The most distinctive residue of this site is a histidine, set in a loop between acidic strands and a neighbouring arginine. It belongs to a DUF427 domain-containing protein from bacteria, and the binder is an antibody Fv made of VH and VL chains. No binding experiment was carried out: the structures, and every effect on binding described here, are a model's predictions.

Target sequence: MSHTAPDVTLVRDAIHNPAEPRHFMRVLPFAGSVVVRAGEVEIGRSTQALEVREVAYDIYPAVFYLPRADLDMARLRANPRTTHCPLKGDTEYFDIATDAGLIAEAAWSYVEVIEPAAVLRGYVAFDTRKVEVRTERAR

Starting design, VH and VL: VH: QVQLVQSGAEVKKPGSSVKVSCKASGGSFSNAYFIWVRQAPGQGLEWMGRIIPLYGYTNYAQKFQGRVTITADKSTTTAYMELSSLRSEDTAVYYCARRPLDSTTGIKIDWGQGTLVTVSS VL: DIQMTQSPSTLSASVGDRVTITCRASQSVLSSLAWYQQKPGKAPKLLIYKALLLQSGVPSRFSGSGSGTEFTLTISSLQPDDFATYYCQQYGLSSGTFGQGTKLEIK

Folding the sequences together gives this model.
Amino acid sequence: MSHTAPDVTLVRDAIHNPAEPRHFMRVLPFAGSVVVRAGEVEIGRSTQALEVREVAYDIYPAVFYLPRADLDMARLRANPRTTHCPLKGDTEYFDIATDAGLIAEAAWSYVEVIEPAAVLRGYVAFDTRKVEVRTERAR
Amino acid sequence: QVQLVQSGAEVKKPGSSVKVSCKASGGSFSNAYFIWVRQAPGQGLEWMGRIIPLYGYTNYAQKFQGRVTITADKSTTTAYMELSSLRSEDTAVYYCARRPLDSTTGIKIDWGQGTLVTVSS
Amino acid sequence: DIQMTQSPSTLSASVGDRVTITCRASQSVLSSLAWYQQKPGKAPKLLIYKALLLQSGVPSRFSGSGSGTEFTLTISSLQPDDFATYYCQQYGLSSGTFGQGTKLEIK
């Protein structure tokens, strides 16, 4: 079987999947504020978020990871779901409690990290299809 | 249903090495953690290390760094743990365990039956 | 490596008692903590994962609590089948560390 895909040079300052180097991400401090809301409830507000940009089969939208200190963690209820990312490690998932009920599987956190992604450990990201994540870049 | 079958008991002399096998059936071999844990007679559980066969990633407890080697053979769906420079305090039951990389309904962990390794002079 | 300290080492109790076993981590393990039950000659059995979540098939009298560095396993009403040794384990960052164990004995 012939394969014509070009050789891939590793992207500098990125974290690569060792089994597939074309799968990679960058993790950068976000210079600005990030606010997370579930309906009328503010879940968190941070100026210490990390911005993750990931490329796999597609280029994914940026995902913002907030430190737990800046979140109302009492509203994040443990969920049995876990997922694995070859760049980041293993997650735990949360439902988000609001006055209107639980929003299922609305947040995740990498709690078993792969060493290159250690900076993300414990940070929480949110499903933007289910909750609002609003960013305002600093000037 | 995942089943893990380990190799049989061994008697070893100090200074030698032992290689314990863990044959897996059921479930994905590659998309899992394979973990090695030992327990000396009358003692607690001691984590030795793990491998993720899909990537070949290994991690070892500091106590065993330099003496333990964990490997996986995808073609035979078998994980291995080799411990070198054996001492009498390495006498223990050695367990392998398997945990899938992801799950929508929680964590499922499967254990082998254990392998007794006796180190005596 | 993260150190896990379990207390008490041995606990004597009667059927029907409420028992509590604690586990302390030398640094935060977030919620990456499991509780295992082990009987002589058997492999460990997972009871609780993610500090709080009950494994399928485990009786509801078992519960977990805590996060970060301090965790508790509670058995609300002790049954004869519950006399065993119990271990906590952290499974965060690329390693796993067990506590030294708590032997739960009949009084």
């Amino acid at each position: 079987m012939s394969h014509t895909a070009p050789d891939v040079t590793l992207v500098r300052d990125a974290i690569h999947n060792p089994a597939e180097p074309r799968h990679f991400m960058r993790v950068l401090p976000f210079a600005g504020s990030v606010v997370v809301r579930a309906g009328e409830v503010e879940i968190g507000r941070s100026t210490q978020a990390l911005e993750v940009r990931e490329v796999a089969y597609d280029i994914y939208p940026a995902v913002f990871y907030l430190p737990r200190a800046d979140l109302d963690m009492a509203r994040l209820r443990a969920n049995p779901r876990t997922t694995h990312c070859p760049l980041k490690g293993d997650t735990e998932y949360f439902d988000i409690a609001t006055d209107a009920g639980l929003i299922a599987e609305a947040a995740w956190s990498y709690v078993e990290v792969i060493e290159p992604a250690a900076v993300l450990r414990g940070y929480v990201a949110f499903d933007t299809r289910k909750v609002e994540v609003r960013t305002e870049r600093a000037r | 249903q995942v089943q893990l079958v380990q190799s049989g008991a061994e008697v070893k002399k100090p200074g030698s090495s032992v290689k314990v096998s863990c044959k897996a059936s059921g479930g994905s071999f590659s998309n899992a953690y394979f973990i090695w844990v030992r327990q000396a007679p009358g003692q607690g559980l001691e984590w030795m290390g793990r491998i993720i066969p899909l990537y070949g990633y290994t991690n070892y407890a500091q106590k065993f760094q330099g003496r333990v080697t964990i490997t996986a053979d995808k073609s035979t769906t078998t994980a291995y743990m080799e411990l070198s420079s054996l001492r009498s305090e390495d006498t223990a039951v050695y367990y392998c365990a398997r945990r899938p990389l992801d799950s929508t309904t929680g964590i499922k962990i499967d254990w082998g039956q254990g392998t007794l390794v006796t180190v005596s002079s | 490596d993260i150190q896990m300290t379990q207390s008490p080492s041995t606990l004597s109790a009667s059927v029907g008692d409420r028992v509590t076993i604690t586990c302390r981590a030398s640094q935060s393990v977030l919620s990456s903590l499991a509780w295992y039950q082990q009987k002589p000659g058997k492999a460990p059995k997972l009871l609780i994962y993610k500090a709080l979540l009950l494994q399928s098939g485990v009786p509801s009298r078992f519960s977990g609590s805590g996060s970060g560095t301090e965790f508790t396993l509670t058995i609300s009403s002790l049954q004869p089948d519950d006399f065993a040794t119990y271990y906590c384990q952290q499974y965060g960052l690329s390693s796993g560390t067990f506590g030294q164990g708590t032997k739960l004995e009949i009084k």

Residues are numbered sequentially along each chain, not by an antibody scheme. The histidine is target His84. In the starting model, VH Tyr55 made a hydrogen bond to it, with VH Leu101 against it. Beside it, the target loop Asn79 to Thr83 met VH CDR-H3 and VL Lys50. The acidic patch of Asp90, Glu92 and Glu112 faced VH Tyr33, VH Arg99 and VL Ser31, while target Val111 and Arg121 lay against VL CDR-L1. The starting design was the first incumbent.

### Candidate 1: VH I109V

The edit lay near the end of CDR-H3, where Ile109 had no steady contact with the target. It was predicted to be tolerated, with affinity essentially unchanged, and the incumbent stayed. Val109 made no steady contact either. The likely reason is that one aliphatic side chain replaced another, slightly larger one away from the target surface.

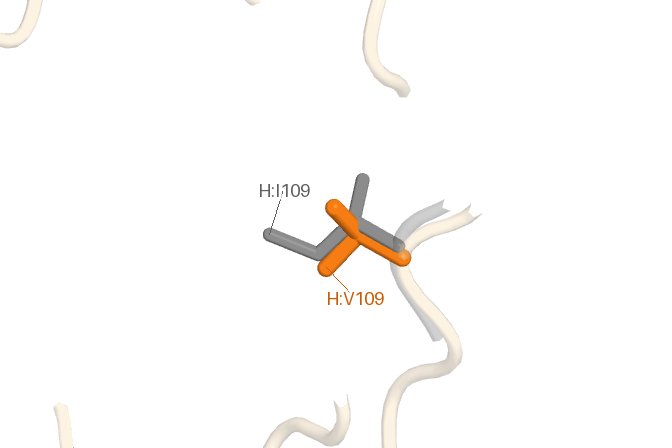
VH I109V, with the old side chain in gray and the new one in orange; target residues are shown in blue in these close-ups, but none is near enough to be drawn here. Only one of the repeated predictions is pictured each time, with dashes for its possible hydrogen bonds; the discussion ignores those that don't recur across predictions.

### Candidate 2: VH Y55L

Tyr55, in CDR-H2, had hydrogen-bonded to target His84 and rested against His84 and Pro86. Predicted affinity neither rose nor fell appreciably, so the incumbent was kept. The model placed the binder differently, with Leu55 against target Val27 and Val119. An aliphatic side chain suits those two valines, which may have offset the lost histidine contact, although the changed pose makes a residue-by-residue comparison uncertain.

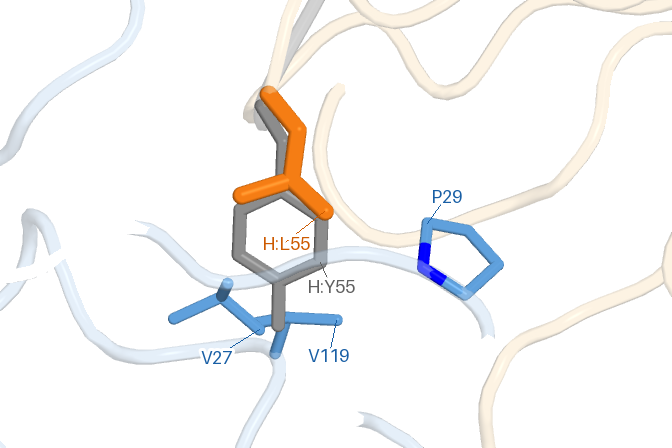
VH Y55L, with the old binder laid onto the new pose, near target Val27, Pro29 and Val119.

### Candidate 3: VL K50Y + L93W

In CDR-L2, Lys50 had hydrogen-bonded to the backbone of target Asn79, Pro80 and Arg81 and lain against Glu92. In CDR-L3, Leu93 had rested on target Arg121. The pair was predicted to be strongly damaging, and the incumbent stood. The model gave no reliable placement for either new residue, so contacts cannot explain the fall. Both edits introduced a large aromatic ring, and that added bulk may have been hard to accommodate, but the two were not tested apart.

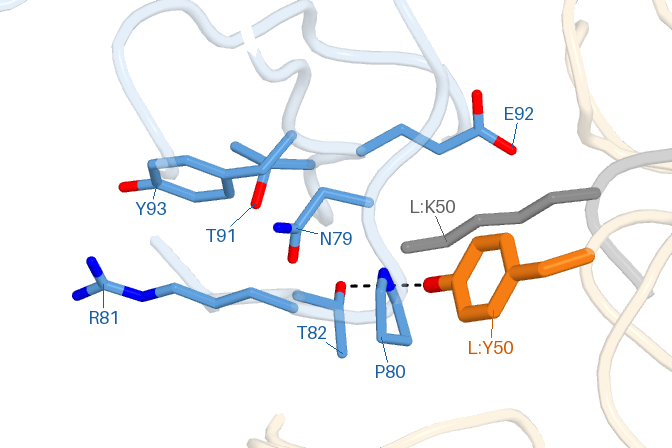
VL K50Y beside target Asn79, Pro80, Arg81, Thr82 and Glu92.

### Candidate 4: VH Y55T

This edit returned to Tyr55 and its contacts with target His84 and Pro86, this time putting a small polar residue in its place. It was predicted to be advantageous, and Y55T was carried into the new incumbent. Thr55 kept only the contact with Pro86. Elsewhere, VH Arg50 formed a salt bridge with target Glu112, VH Asp102 hydrogen-bonded to the backbone of His84, and VH Thr104 came to rest on Arg81. The smaller side chain may have let neighbouring residues settle into better contacts.

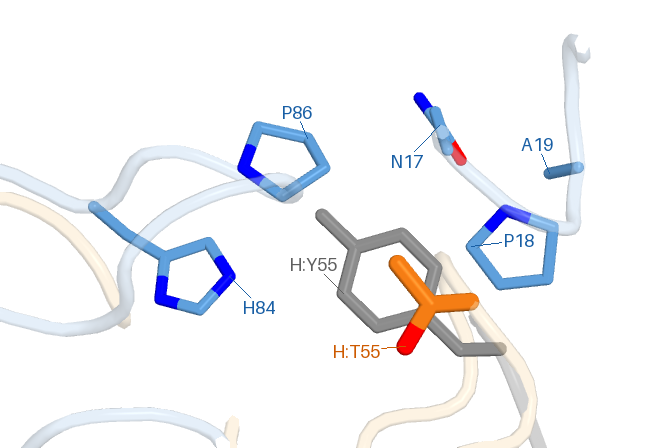
VH Y55T near target Pro18, Ala19, His84 and Pro86.

### Candidate 5: VH Y57L

Tyr57, also in CDR-H2, had lain against target Pro18 and Ile114. Replacing it with leucine was predicted to be severely damaging, and the incumbent was retained. No trustworthy position emerged for Leu57, so the loss cannot be traced to particular contacts. Leucine is hydrophobic but lacks tyrosine's aromatic ring and hydroxyl group, and the loss of one or both may have mattered.

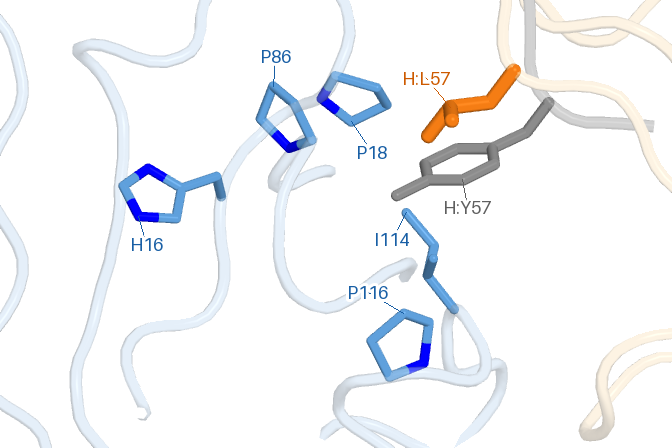
VH Y57L near target Pro18, Pro86, Ile114 and Pro116.

### Candidate 6: VH L54A + D102E

Leu54, in CDR-H2, had only slight contact with target Ala19 and Pro86. Asp102, in CDR-H3, had rested on Thr83 and hydrogen-bonded to the backbone of His84. Predicted affinity rose, and both edits joined the incumbent. Glu102 kept that hydrogen bond and now lay against both Thr83 and His84, while Ala54 only grazed Ala19. VH Thr55 lost its contact with Pro86, and VH Thr104 its contact with Arg81. Glutamate keeps aspartate's negative charge on a longer side chain, which may account for the broader contact, but the share owed to each edit is unknown.

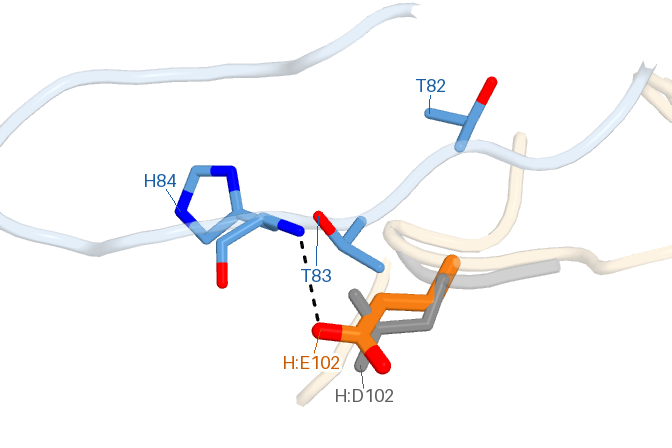
VH D102E beside target Thr82, Thr83 and His84.

### Candidate 7: VH T55S + VH T104Y + VL L30A

Thr55 had light contact with target residues Asn17 to Ala19 and Pro86, and Thr104 had light contact with Pro80 and Arg81. In CDR-L1, Leu30 had rested on Val111 and Arg121. Together the three edits were predicted to be heavily damaging, and none was kept. Tyr104 gained a firmer contact with Arg81, but Ser55 touched only Ala19, and Ala30 retained just a trace of contact with Arg121. VH Glu102 no longer lay against His84, and VL Lys50 and Ser94 each lost a hydrogen bond to the target backbone. The shorter alanine gave up hydrophobic contact with Val111, a plausible contributor, though the edits cannot be separated.

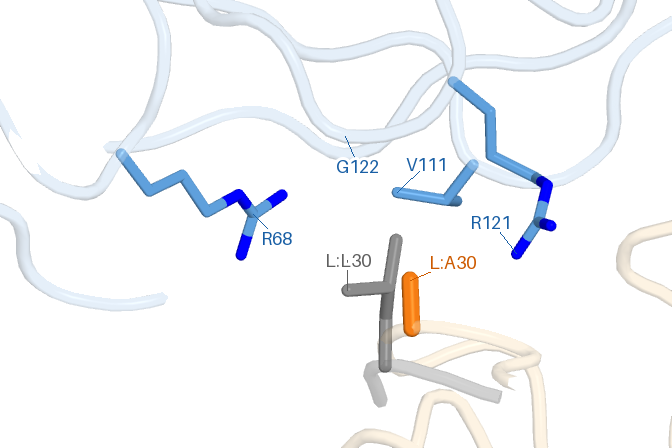
VL L30A near target Val111, Arg121 and Gly122.

### Candidate 8: VH T104K + VL K50N + VL Y91G

Thr104 had light contact with target Pro80 and Arg81. Lys50 had hydrogen-bonded to Thr82 and to the backbone of Asn79, Pro80 and Arg81, and had lain against Glu92. Tyr91, in CDR-L3, had only brushed Glu112. The combination was predicted to be advantageous, and all three edits entered the incumbent. Lys104 formed a salt bridge with target Glu105, although it also lay close to the like-charged Arg81. Asn50 and Gly91 had only slight contact with Glu92 and Glu112, respectively.

Elsewhere, VH Gly106 gained a backbone-to-backbone hydrogen bond with Pro80, VL Ser32 a hydrogen bond to Glu112, and VL Tyr49 a contact with Pro80. VH Arg50 and Arg99 lost salt bridges with Glu112 and Asp90, and VH Tyr57 moved off Ile114. The new pairing of opposite charges at Lys104 may have helped, but no single edit can be credited.

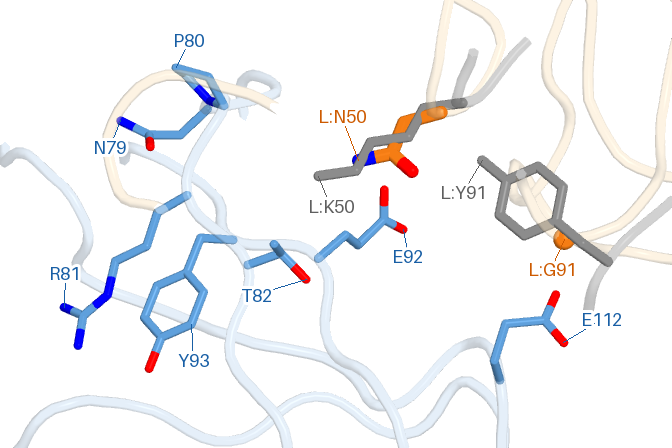
VL K50N and Y91G near target Asn79, Pro80, Arg81, Thr82, Glu92 and Glu112.

### Candidate 9: VL V29I

Val29, in CDR-L1, had grazed target Arg121. The edit was predicted to be tolerated, with no meaningful shift in affinity, and the incumbent did not change. Ile29 made the same slight contact. The two side chains are both aliphatic and close in size, which probably explains the small effect.

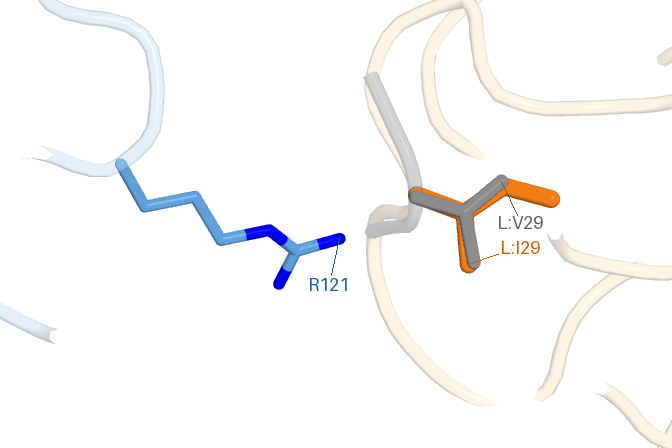
VL V29I beside target Arg121.

### Candidate 10: VL S32A

Ser32, in CDR-L1, had rested on target Val111 and hydrogen-bonded to Glu112. Its replacement by alanine left predicted affinity about level, and the incumbent remained. Ala32 kept the contact with Val111 but, without a hydroxyl group, could not make the hydrogen bond. VH Arg99 regained its salt bridge with Asp90, which may have compensated.

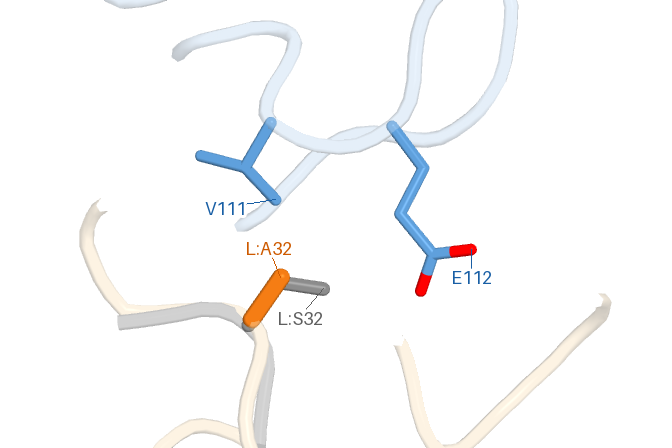
VL S32A beside target Val111 and Glu112.

### Candidate 11: VH T55Y + VL G91Y

Thr55 had rested on target Ala19, and Gly91 had slight contact with Glu112. Both edits restored the tyrosines of the starting design, now in a changed setting. Predicted affinity fell sharply, and the incumbent was kept. The pose shifted, neither tyrosine held a steady target contact, and VL Ser32 and Gln90 lost their hydrogen bonds to Glu112. The larger side chains may have disturbed the established fit, but which one did so is unresolved.

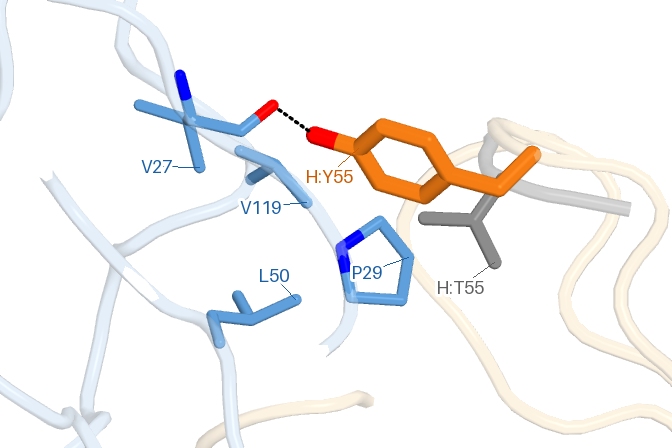
VH T55Y, with the old binder laid onto the new pose, near target Val27, Pro29, Leu50 and Val119.

### Candidate 12: VH I52V + VH G106P + VL Y49F

Ile52, in CDR-H2, had slight contact with target His84. Gly106, in CDR-H3, shared a backbone-to-backbone hydrogen bond with Pro80, and the framework residue Tyr49 rested on the same proline. The three edits together were predicted to be tolerated, and the incumbent stayed in place. Val52 lost its slight contact. Pro106 gave up the hydrogen bond but lay against Pro80, Phe49 kept its place there, and VH Tyr57 returned to Ile114. New nonpolar contact may have balanced the lost hydrogen bond.

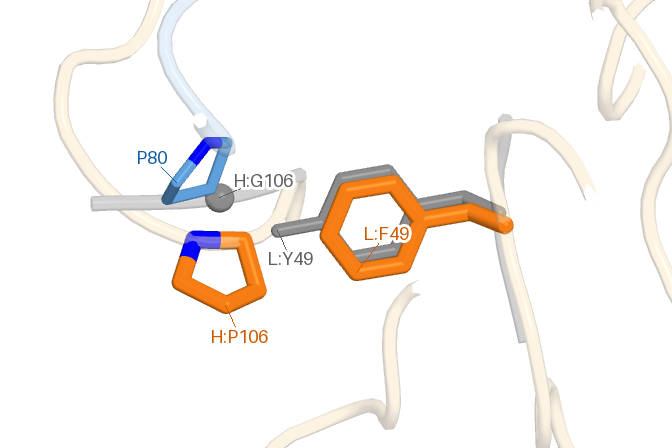
VH G106P and VL Y49F around target Pro80.

### Candidate 13: VH I52H + VL S95H

Ile52 had slight contact with target His84, and Ser95, in CDR-L3, had slight contact with Glu112. The pair was predicted to be highly damaging, and the incumbent stood. His52 still only grazed His84, while His95 lay more fully against Glu112. These contacts do not explain the fall. Exchanging aliphatic Ile52 for a polar ring may have contributed, but the edits were not separated.

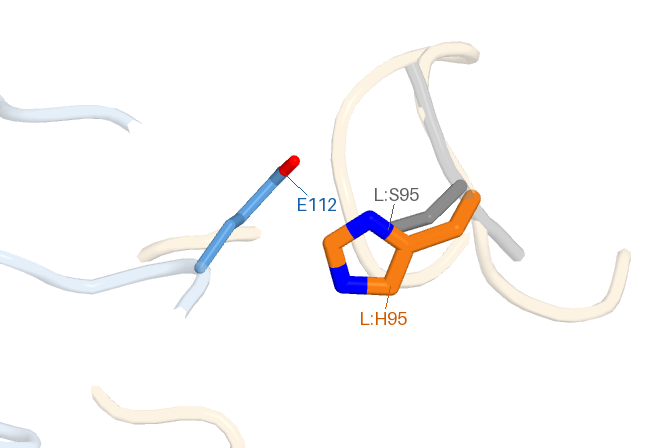
VL S95H beside target Glu112.

### Candidate 14: VL G91R

Gly91 had only slight contact with target Glu112. Arginine there was predicted to be tolerated, without a clear gain or loss, so the incumbent was unchanged. Arg91 formed a salt bridge with Glu112, as their opposite charges allow. VH Arg99 also regained its salt bridge with Asp90, and VL Leu93 its contact with Arg121. VL Ser32 and Gln90, however, lost their hydrogen bonds to Glu112, a trade that may explain the level result.

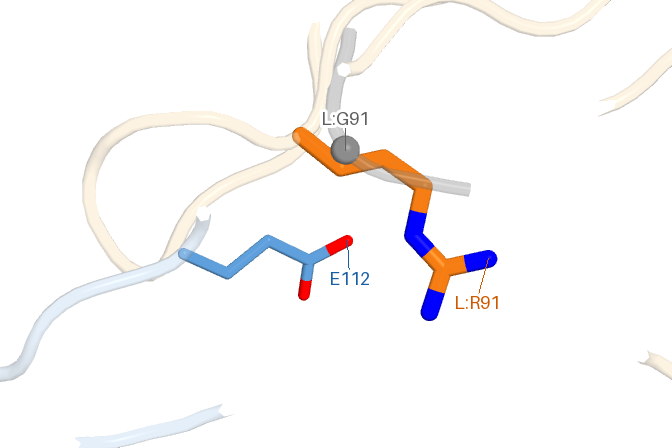
VL G91R beside target Glu112.

### Overall best design

The best design was the incumbent set by candidate 8. It carried VH L54A + Y55T + D102E + T104K and VL K50N + Y91G, and its predicted affinity was far above that of the starting design.

Best design, VH and VL: VH: QVQLVQSGAEVKKPGSSVKVSCKASGGSFSNAYFIWVRQAPGQGLEWMGRIIPATGYTNYAQKFQGRVTITADKSTTTAYMELSSLRSEDTAVYYCARRPLESKTGIKIDWGQGTLVTVSS VL: DIQMTQSPSTLSASVGDRVTITCRASQSVLSSLAWYQQKPGKAPKLLIYNALLLQSGVPSRFSGSGSGTEFTLTISSLQPDDFATYYCQQGGLSSGTFGQGTKLEIK

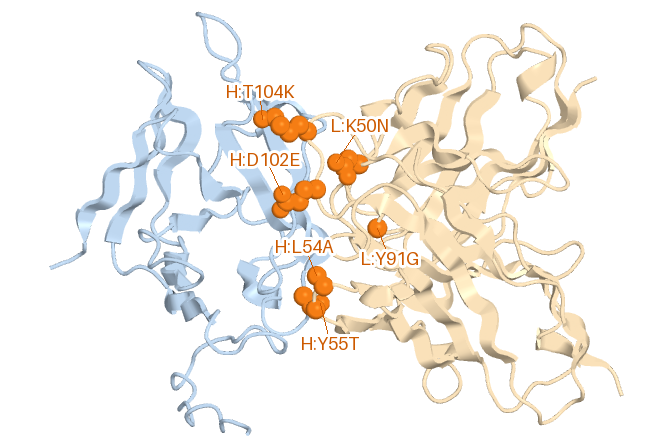
The whole complex, with the target in pale blue, the binder in pale orange and the side chains that differ from the start as orange spheres.

### What this target wants from a binder

The predictions favored a CDR-H3 that follows the target loop from Asn79 to His84. VH Glu102 suited Thr83 and the backbone of His84, and VH Lys104 paired with Glu105. Both arrived alongside other edits, so their separate value is unproven. VH Ser103 and Gly106 added backbone hydrogen bonds, though proline at 106 was tolerated in combination.

At VH 55, small threonine was the best-supported choice: it was advantageous alone, leucine was merely tolerated, and tyrosine was part of a damaging pair once the interface had changed. VH Tyr57 is best left aromatic, since leucine was severely damaging. At VH 52, an aliphatic residue looks safer than histidine, with some doubt because both replacements came in combinations.

On the acidic patch, VH Tyr33 and VL Ser31, Gln90 and Ser94 supplied polar contacts. Adding one more charge there did not guarantee a gain, as VL G91R showed. VL Leu30 offers hydrophobic contact to Val111 and is probably worth keeping, while VL 32 accepted either serine or alanine. At VL 50, asparagine fitted an advantageous combination and tyrosine a damaging one, so bulky aromatics there are a risk.